# Substitutions in a minibinder against a bacterial glutaredoxin

Target, a bacterial glutaredoxin: MSADVLLYRTPYCSYCTRARLLLEEKGVAFREVDVSRDLALRAWLREATGRHTVPQIFINGKPIGGYDDLARLDREGTLDRLLAEPPG

Starting minibinder: SKLKLFVRRFLKLAPDASKDLVGMVEFLYEYSKKKYVESNDSKKTKKRKIRRFIKRQVELANKGDPEEAEKERKIFLKVFLKIHLN

Co-folded model of the target and the binder:
Amino acid sequence: MSADVLLYRTPYCSYCTRARLLLEEKGVAFREVDVSRDLALRAWLREATGRHTVPQIFINGKPIGGYDDLARLDREGTLDRLLAEPPG
Amino acid sequence: SKLKLFVRRFLKLAPDASKDLVGMVEFLYEYSKKKYVESNDSKKTKKRKIRRFIKRQVELANKGDPEEAEKERKIFLKVFLKIHLN
């Protein structure tokens, strides 16, 4: 079983593309959600993460942050562990 | 720099490109340079891999207008293939 991964993004977002390519290089399944036309979803993201920016990554329902956070976890070796944990 | 020249050439073909789109073009230039251009593949294989990569990136950009997306794909491919491989 692999983690439940969500990537919140907009079109042509440089850091969103960086995050997606990092996740693809890990070989994990993930879902992408385009927030560009959904003000309520953007407001929810701000409350859930404390940030108004994209990308926002969730692993097993927990907010990881943006690309810089994802990349840091990868450099530390923590990301592979998080991605191997099943949801729930 | 080579990145600045690449972006300038892209902007000649797409002068109304948003700041977000330009940022993505800059990132894709550096990513594809490291992943494909600097690989040990033949020139023909590099072109094929870069074409497939760029096509996917354009398809993932949710513009909502298929004609505009196809126009952008052609510009990306023209700039990436001519500058990276020539």

Every structure and every effect on binding described here is a computed prediction, not a measurement.

## D20M/L60W

The starting design is the first template, the best sequence so far, from which each mutant is made. Its D20, in helix 2, lies against target Y12, and its L60, in helix 3, against target R20. With D20M/L60W installed, the design is predicted to be an inferior binder. The mutant has no reliable placement on the target, so its contacts cannot explain the result. Tryptophan may be too bulky beside R20, but neither substitution is tested alone.

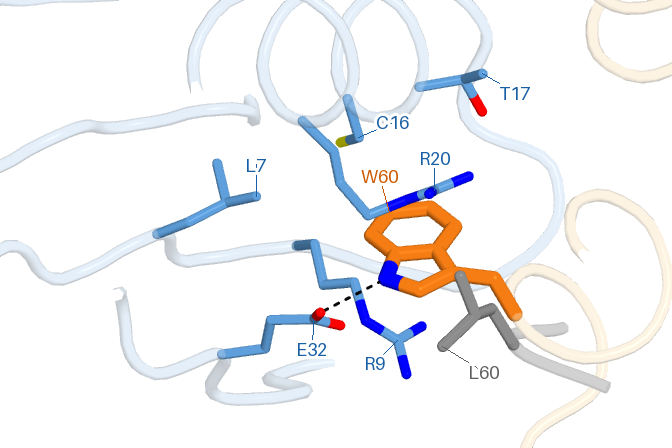
L60W near target T17, R20 and E32, with the old side chain in gray, the new one in orange and target residues in blue. Dashes in these pictures mark polar contacts in a single prediction; the text follows the consensus of the predictions, so the two can differ.

## L21W/Q57W

Binder L21, in helix 2, touches target Y12, while binder Q57, in helix 3, hydrogen-bonds to target R20. For L21W/Q57W, predicted affinity is lower than the template's. No dependable bound arrangement emerges. Tryptophan lacks the side-chain oxygen with which glutamine accepts a hydrogen bond from arginine, and two large rings may also crowd the interface.

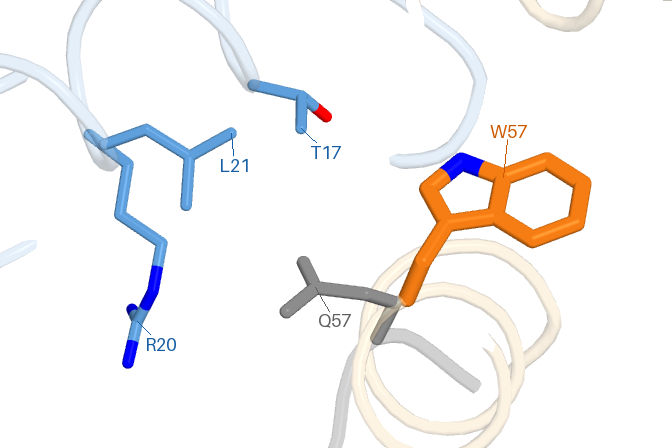
Q57W beside target T17, R20 and L21.

## F27T/L28H

In binder helix 2, F27 spans target T17, R18 and L21, and its neighbor L28 only grazes T17. The computed consequence of F27T/L28H for complex formation is a loss. The new contacts are uncertain. Threonine probably cannot cover the surface that the phenyl ring does, and a polar histidine could also disturb the binder's own packing.

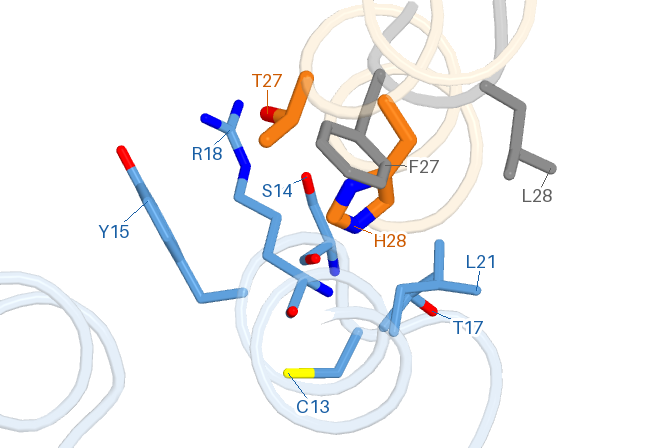
F27T/L28H laid onto the template's pose, with target S14, T17, R18 and L21.

## M24I/E72S

Binder M24, in helix 2, and E72, in helix 4, both rest against target Y12, and E72 also hydrogen-bonds to it. The likely effect of M24I/E72S is that binding, as modelled, gets weaker. The complex is too uncertain to inspect. Both replacements have less reach, so either might leave the tyrosine less well enclosed.

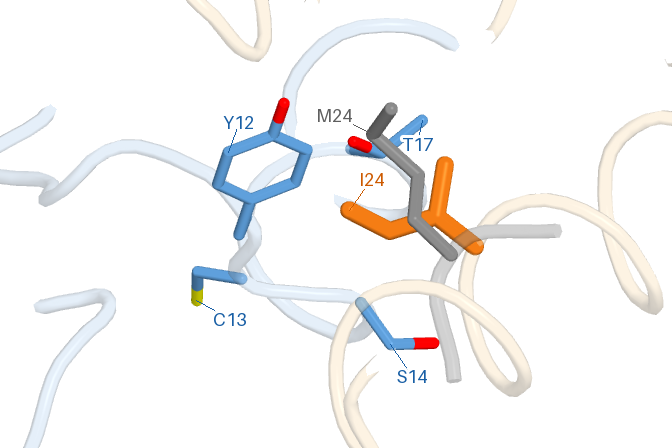
M24I with target Y12, C13, S14 and T17.

## D20Q/G23S

Both substitutions fall in binder helix 2, where D20 meets target Y12 and G23 just brushes target S14. Carrying D20Q/G23S, the binder is predicted to be impaired relative to the template. Its position on the target is unresolved, leaving the cause open. Losing aspartate's negative charge is one possibility, since this face of the target is rich in arginine.

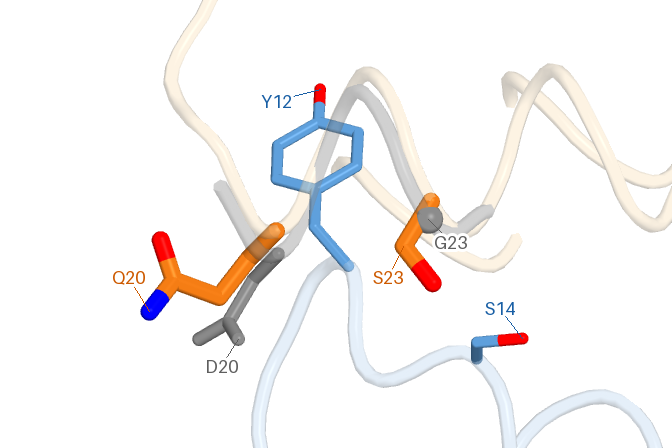
D20Q/G23S next to target Y12 and S14.

## Q57L/L60R

Binder Q57 and L60 both engage target R20 from helix 3, the first through a hydrogen bond and the second through packing. In the prediction, Q57L/L60R appears to impair binding. There is no trustworthy geometry, but chemistry suggests two liabilities: leucine's side chain cannot accept the hydrogen bond, and arginine brings a positive charge toward another arginine.

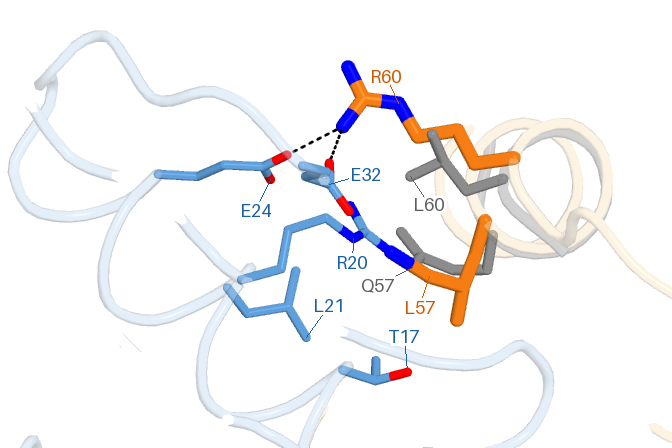
Q57L/L60R among target T17, R20, L21, E24 and E32.

## D20N/Y29H

Binder D20 contacts target Y12, whereas Y29, also in helix 2, makes no consistent contact with the target. With D20N/Y29H in place, the design is expected to bind less well, so the starting sequence remains the template. The mutant finds no clear binding mode. Asparagine keeps aspartate's shape without its charge, and the other replacements tried here are neutral too. The charge may therefore matter, though each comes with a second substitution.

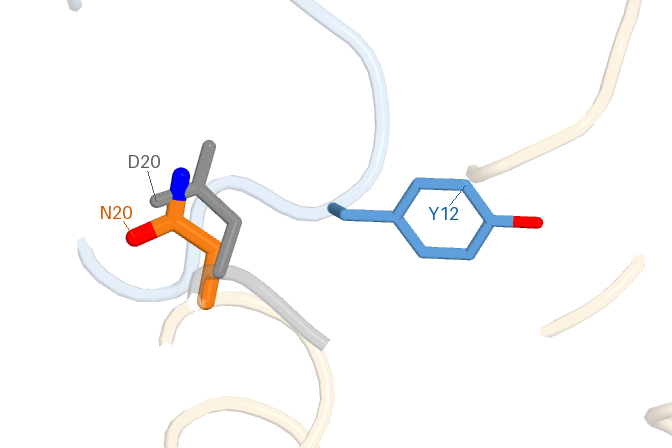
D20N alongside target Y12.

## E72Y

This single substitution replaces the binder's helix 4 glutamate, which touches target Y12 and hydrogen-bonds to it. Predicted affinity for E72Y is far higher than the template's, and the mutant becomes the new template.

Y72 gives up the hydrogen bond but still lies against Y12. New contacts appear elsewhere: a backbone hydrogen bond between binder Q57 and target R20, a hydrogen bond joining the backbones of binder A61 and target Y12, and packing of binder N62 against target P11. A broad aromatic ring plausibly seats the target's tyrosine better than a carboxylate does, letting helix 3 and the following loop settle closer.

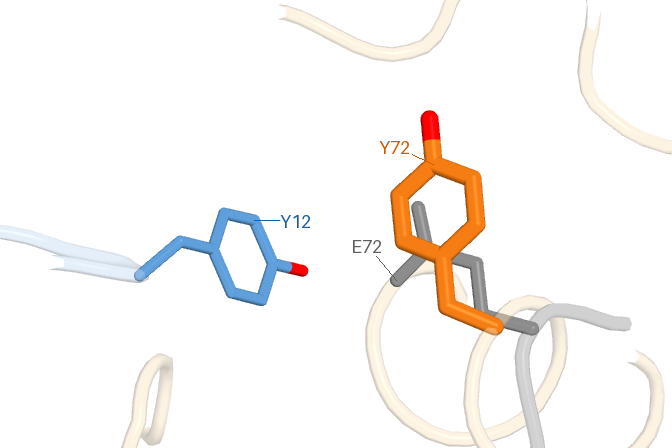
E72Y and target Y12.

## F27W/Q57W

In the new template, binder F27 covers target T17, R18 and L21. Binder Q57 has both side-chain and backbone hydrogen bonds with target R20 and also touches target L21. The predicted consequence of F27W/Q57W is a large loss in complex formation. The binder cannot be placed with confidence. Both positions face target L21, so two indole rings may compete for limited room, and the glutamine amide is lost as well.

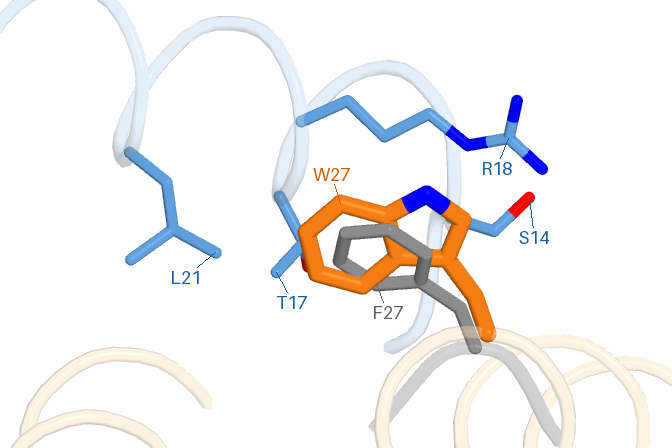
F27W facing target S14, T17, R18 and L21.

## M24S/F27A

Two side chains in binder helix 2 shrink: M24, which contacts target Y12, and F27, which lies across target T17, R18 and L21. The expected effect of M24S/F27A is weaker binding.

S24 now hydrogen-bonds to target T17, which binder A27 and L28 also touch. Target E25 gains packing from binder Y31 and a salt bridge with binder K35. However, binder A61 loses both its packing and its backbone bond with target Y12, and the backbone bond between binder Q57 and target R20 disappears. The new contacts apparently do not repay a looser hold on Y12 and the missing phenyl ring.

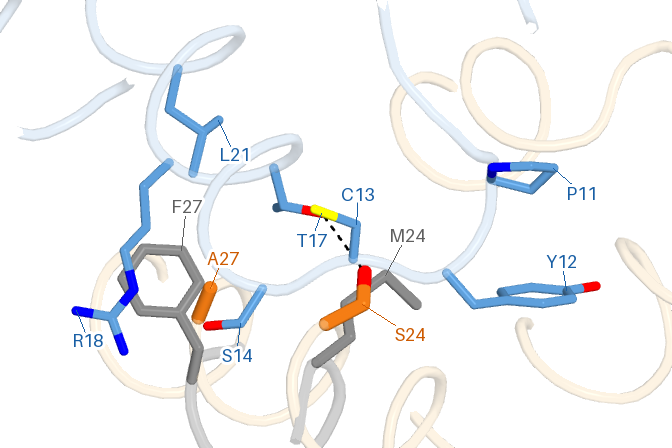
M24S/F27A with target Y12, T17, R18 and L21.

## L21Q

Binder L21, a helix 2 contact for target Y12, becomes a polar residue of similar size. Carrying L21Q, the binder is predicted to be severely impaired compared with the template. No well-defined complex results. Because the substitution stands alone, the effect belongs to this position, which probably needs a nonpolar surface against the tyrosine ring.

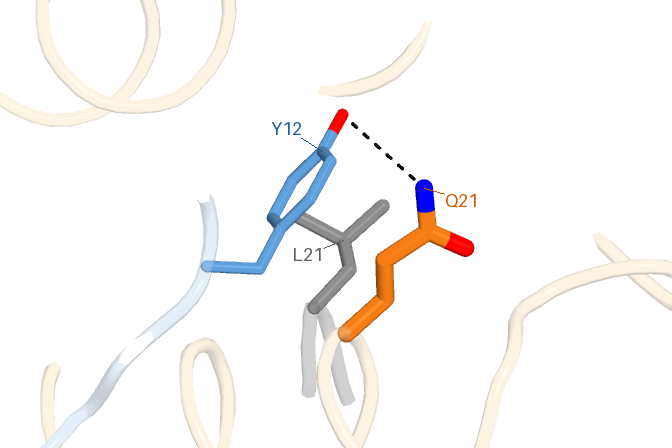
Binder substitution L21Q near target Y12.

## Q57M/N62H

Binder Q57 hydrogen-bonds to target R20 and touches target L21. Binder N62, in the loop after helix 3, sits against target P11 and Y12 and hydrogen-bonds to the latter. Q57M/N62H appears to impair modelled binding greatly, and the new contacts cannot be read reliably. Methionine offers glutamine's length without its amide, and histidine changes the size and bonding geometry of asparagine, so either could break a polar link.

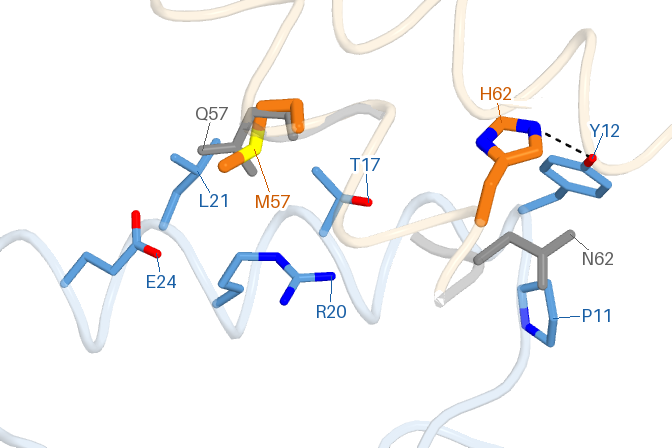
Q57M/N62H with target P11, Y12, R20 and L21.

## L60K/N62V

Binder L60 leans on target R20, and binder N62 contacts target P11 and Y12, with a hydrogen bond to Y12. With L60K/N62V installed, the design is predicted to be a far poorer binder.

K60 still lies along R20 and adds a salt bridge with target E32 and a backbone hydrogen bond with target R9. V62 keeps only the packing against Y12, and the backbone bond between binder Q57 and target R20 is lost. Losing asparagine's contacts may outweigh the salt bridge, or lysine may be unwelcome so near two arginines.

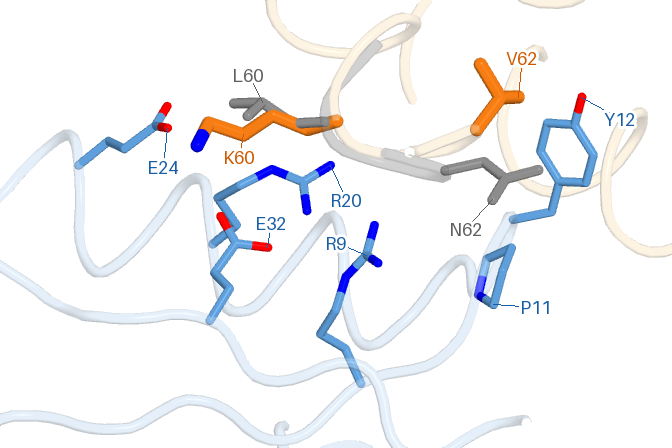
L60K/N62V among target R9, P11, Y12, R20 and E32.

## N62L/Y72R

Binder N62 and Y72 both touch target Y12, and N62 also hydrogen-bonds to it and reaches target P11. For N62L/Y72R, computed affinity is far lower than the template's. The bound orientation is uncertain. Leucine has no side-chain hydrogen bond to offer, and arginine puts a flexible charged chain where a ring stood; either might undo the fit around Y12.

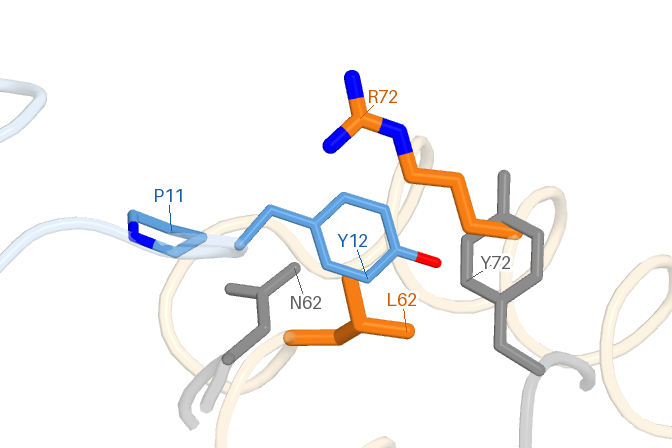
N62L/Y72R beside target P11 and Y12.

## L21V/G23N

In binder helix 2, L21 rests against target Y12 and G23 makes glancing contact with target S14. The predicted consequence of L21V/G23N for complex formation is a gain, and both substitutions join E72Y in the template.

V21 still touches Y12, and N23 still only skims S14, so the contacts do not explain the gain and neither substitution can take the credit. Valine does preserve a compact nonpolar side chain, unlike the glutamine and tryptophan tried at this position.

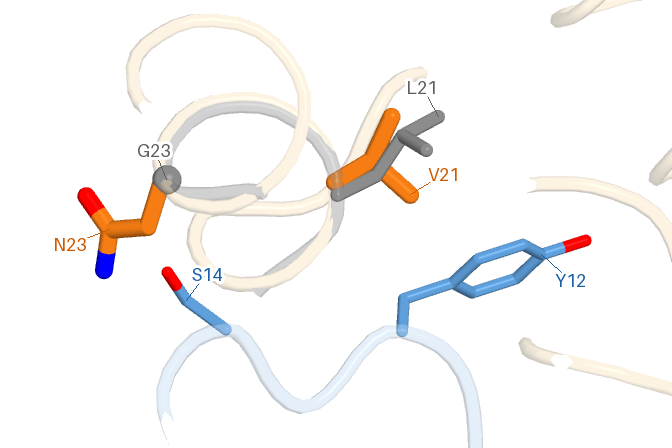
L21V/G23N with target Y12 and S14.

## M24S/E68F

In this template, binder M24 and the helix 4 residue E68 both contact target Y12, with E68 also forming a hydrogen bond to it. The expected effect of M24S/E68F is that binding gets much weaker. No convincing placement is found. Serine removes nonpolar surface, as in M24S/F27A, and phenylalanine cannot supply glutamate's hydrogen bond. Either may be responsible, so the benefit of an aromatic ring at binder position 72 cannot be assumed at 68.

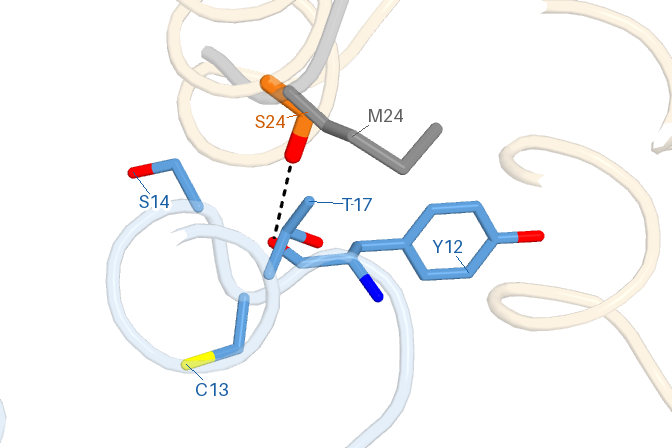
M24S near target Y12, C13, S14 and T17.

## M24F/A61W

Binder M24 and A61 both touch target Y12, and A61, at the end of helix 3, also shares a backbone-to-backbone hydrogen bond with it. Carrying M24F/A61W, the binder is predicted to be greatly impaired relative to the template. The interface is poorly defined. Crowding is a plausible cause: backbones must approach closely to bond, and a large ring at either position could hold them apart.

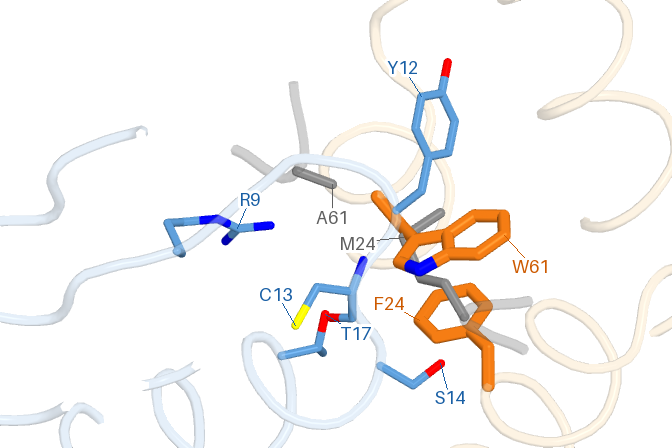
M24F/A61W with target R9, Y12, C13, S14 and T17.

## M24L/V58M

Binder M24 lies against target Y12, while V58, in binder helix 3, has no lasting contact with the target. M24L/V58M appears to improve predicted binding, and both substitutions are carried forward.

L24 touches target T17 as well as Y12, and M58 still has no steady partner on the target. Binder R56 comes close to the like-charged target R20, and the backbone bond between binder Q57 and R20 is lost, so that bond seems dispensable. Leucine may fit between Y12 and T17 better than isoleucine, serine or phenylalanine, although M58 could contribute through the binder's own packing.

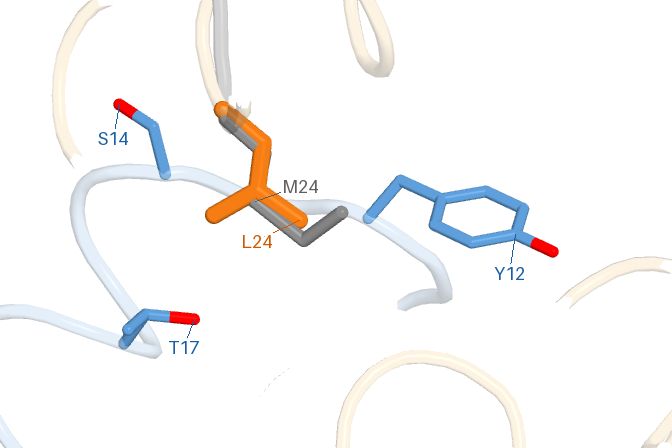
M24L beside target Y12, S14 and T17.

## The resulting design

The best design overall is L21V/G23N/M24L/V58M/E72Y, which is predicted to bind far better than the starting minibinder and has a confidently modelled interface.

Final sequence: SKLKLFVRRFLKLAPDASKDVVNLVEFLYEYSKKKYVESNDSKKTKKRKIRRFIKRQMELANKGDPEEAEKYRKIFLKVFLKIHLN

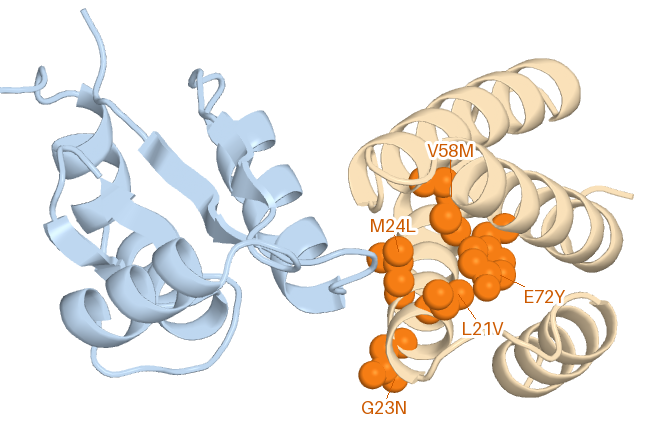
The whole final complex, with the target in pale blue, the binder in pale orange and side chains that differ from the start as orange spheres.

## What this target wants from a binder

The predictions favor, above all, a close fit around target Y12, formed by binder positions 20, 21, 24, 61, 62, 68 and 72. Tyrosine at 72 gives the only gain traced to a single substitution, and glutamine at 21 the only such loss. The paired substitutions are less decisive, but they point to aliphatic side chains at 21 and 24, here valine and leucine. They also support keeping D20, a small A61 that allows the backbone bond, and the hydrogen-bonding N62 and E68.

Along the target's helix, the favored binder keeps F27 across target T17, R18 and L21, with Q57 hydrogen-bonding to target R20 and L60 packed beside it. Binder Y31 and F53 also cover target L21, and binder R56 forms a salt bridge with target E24, though these positions are never varied.

The predictions disfavor mutants that put tryptophan into the interface, make binder positions 21 or 24 polar, shrink F27, remove the amides at 57 and 62, or add positive charge at 60 or 72. New salt bridges at the edge do not rescue predicted binding in the mutants that give up contacts with target Y12.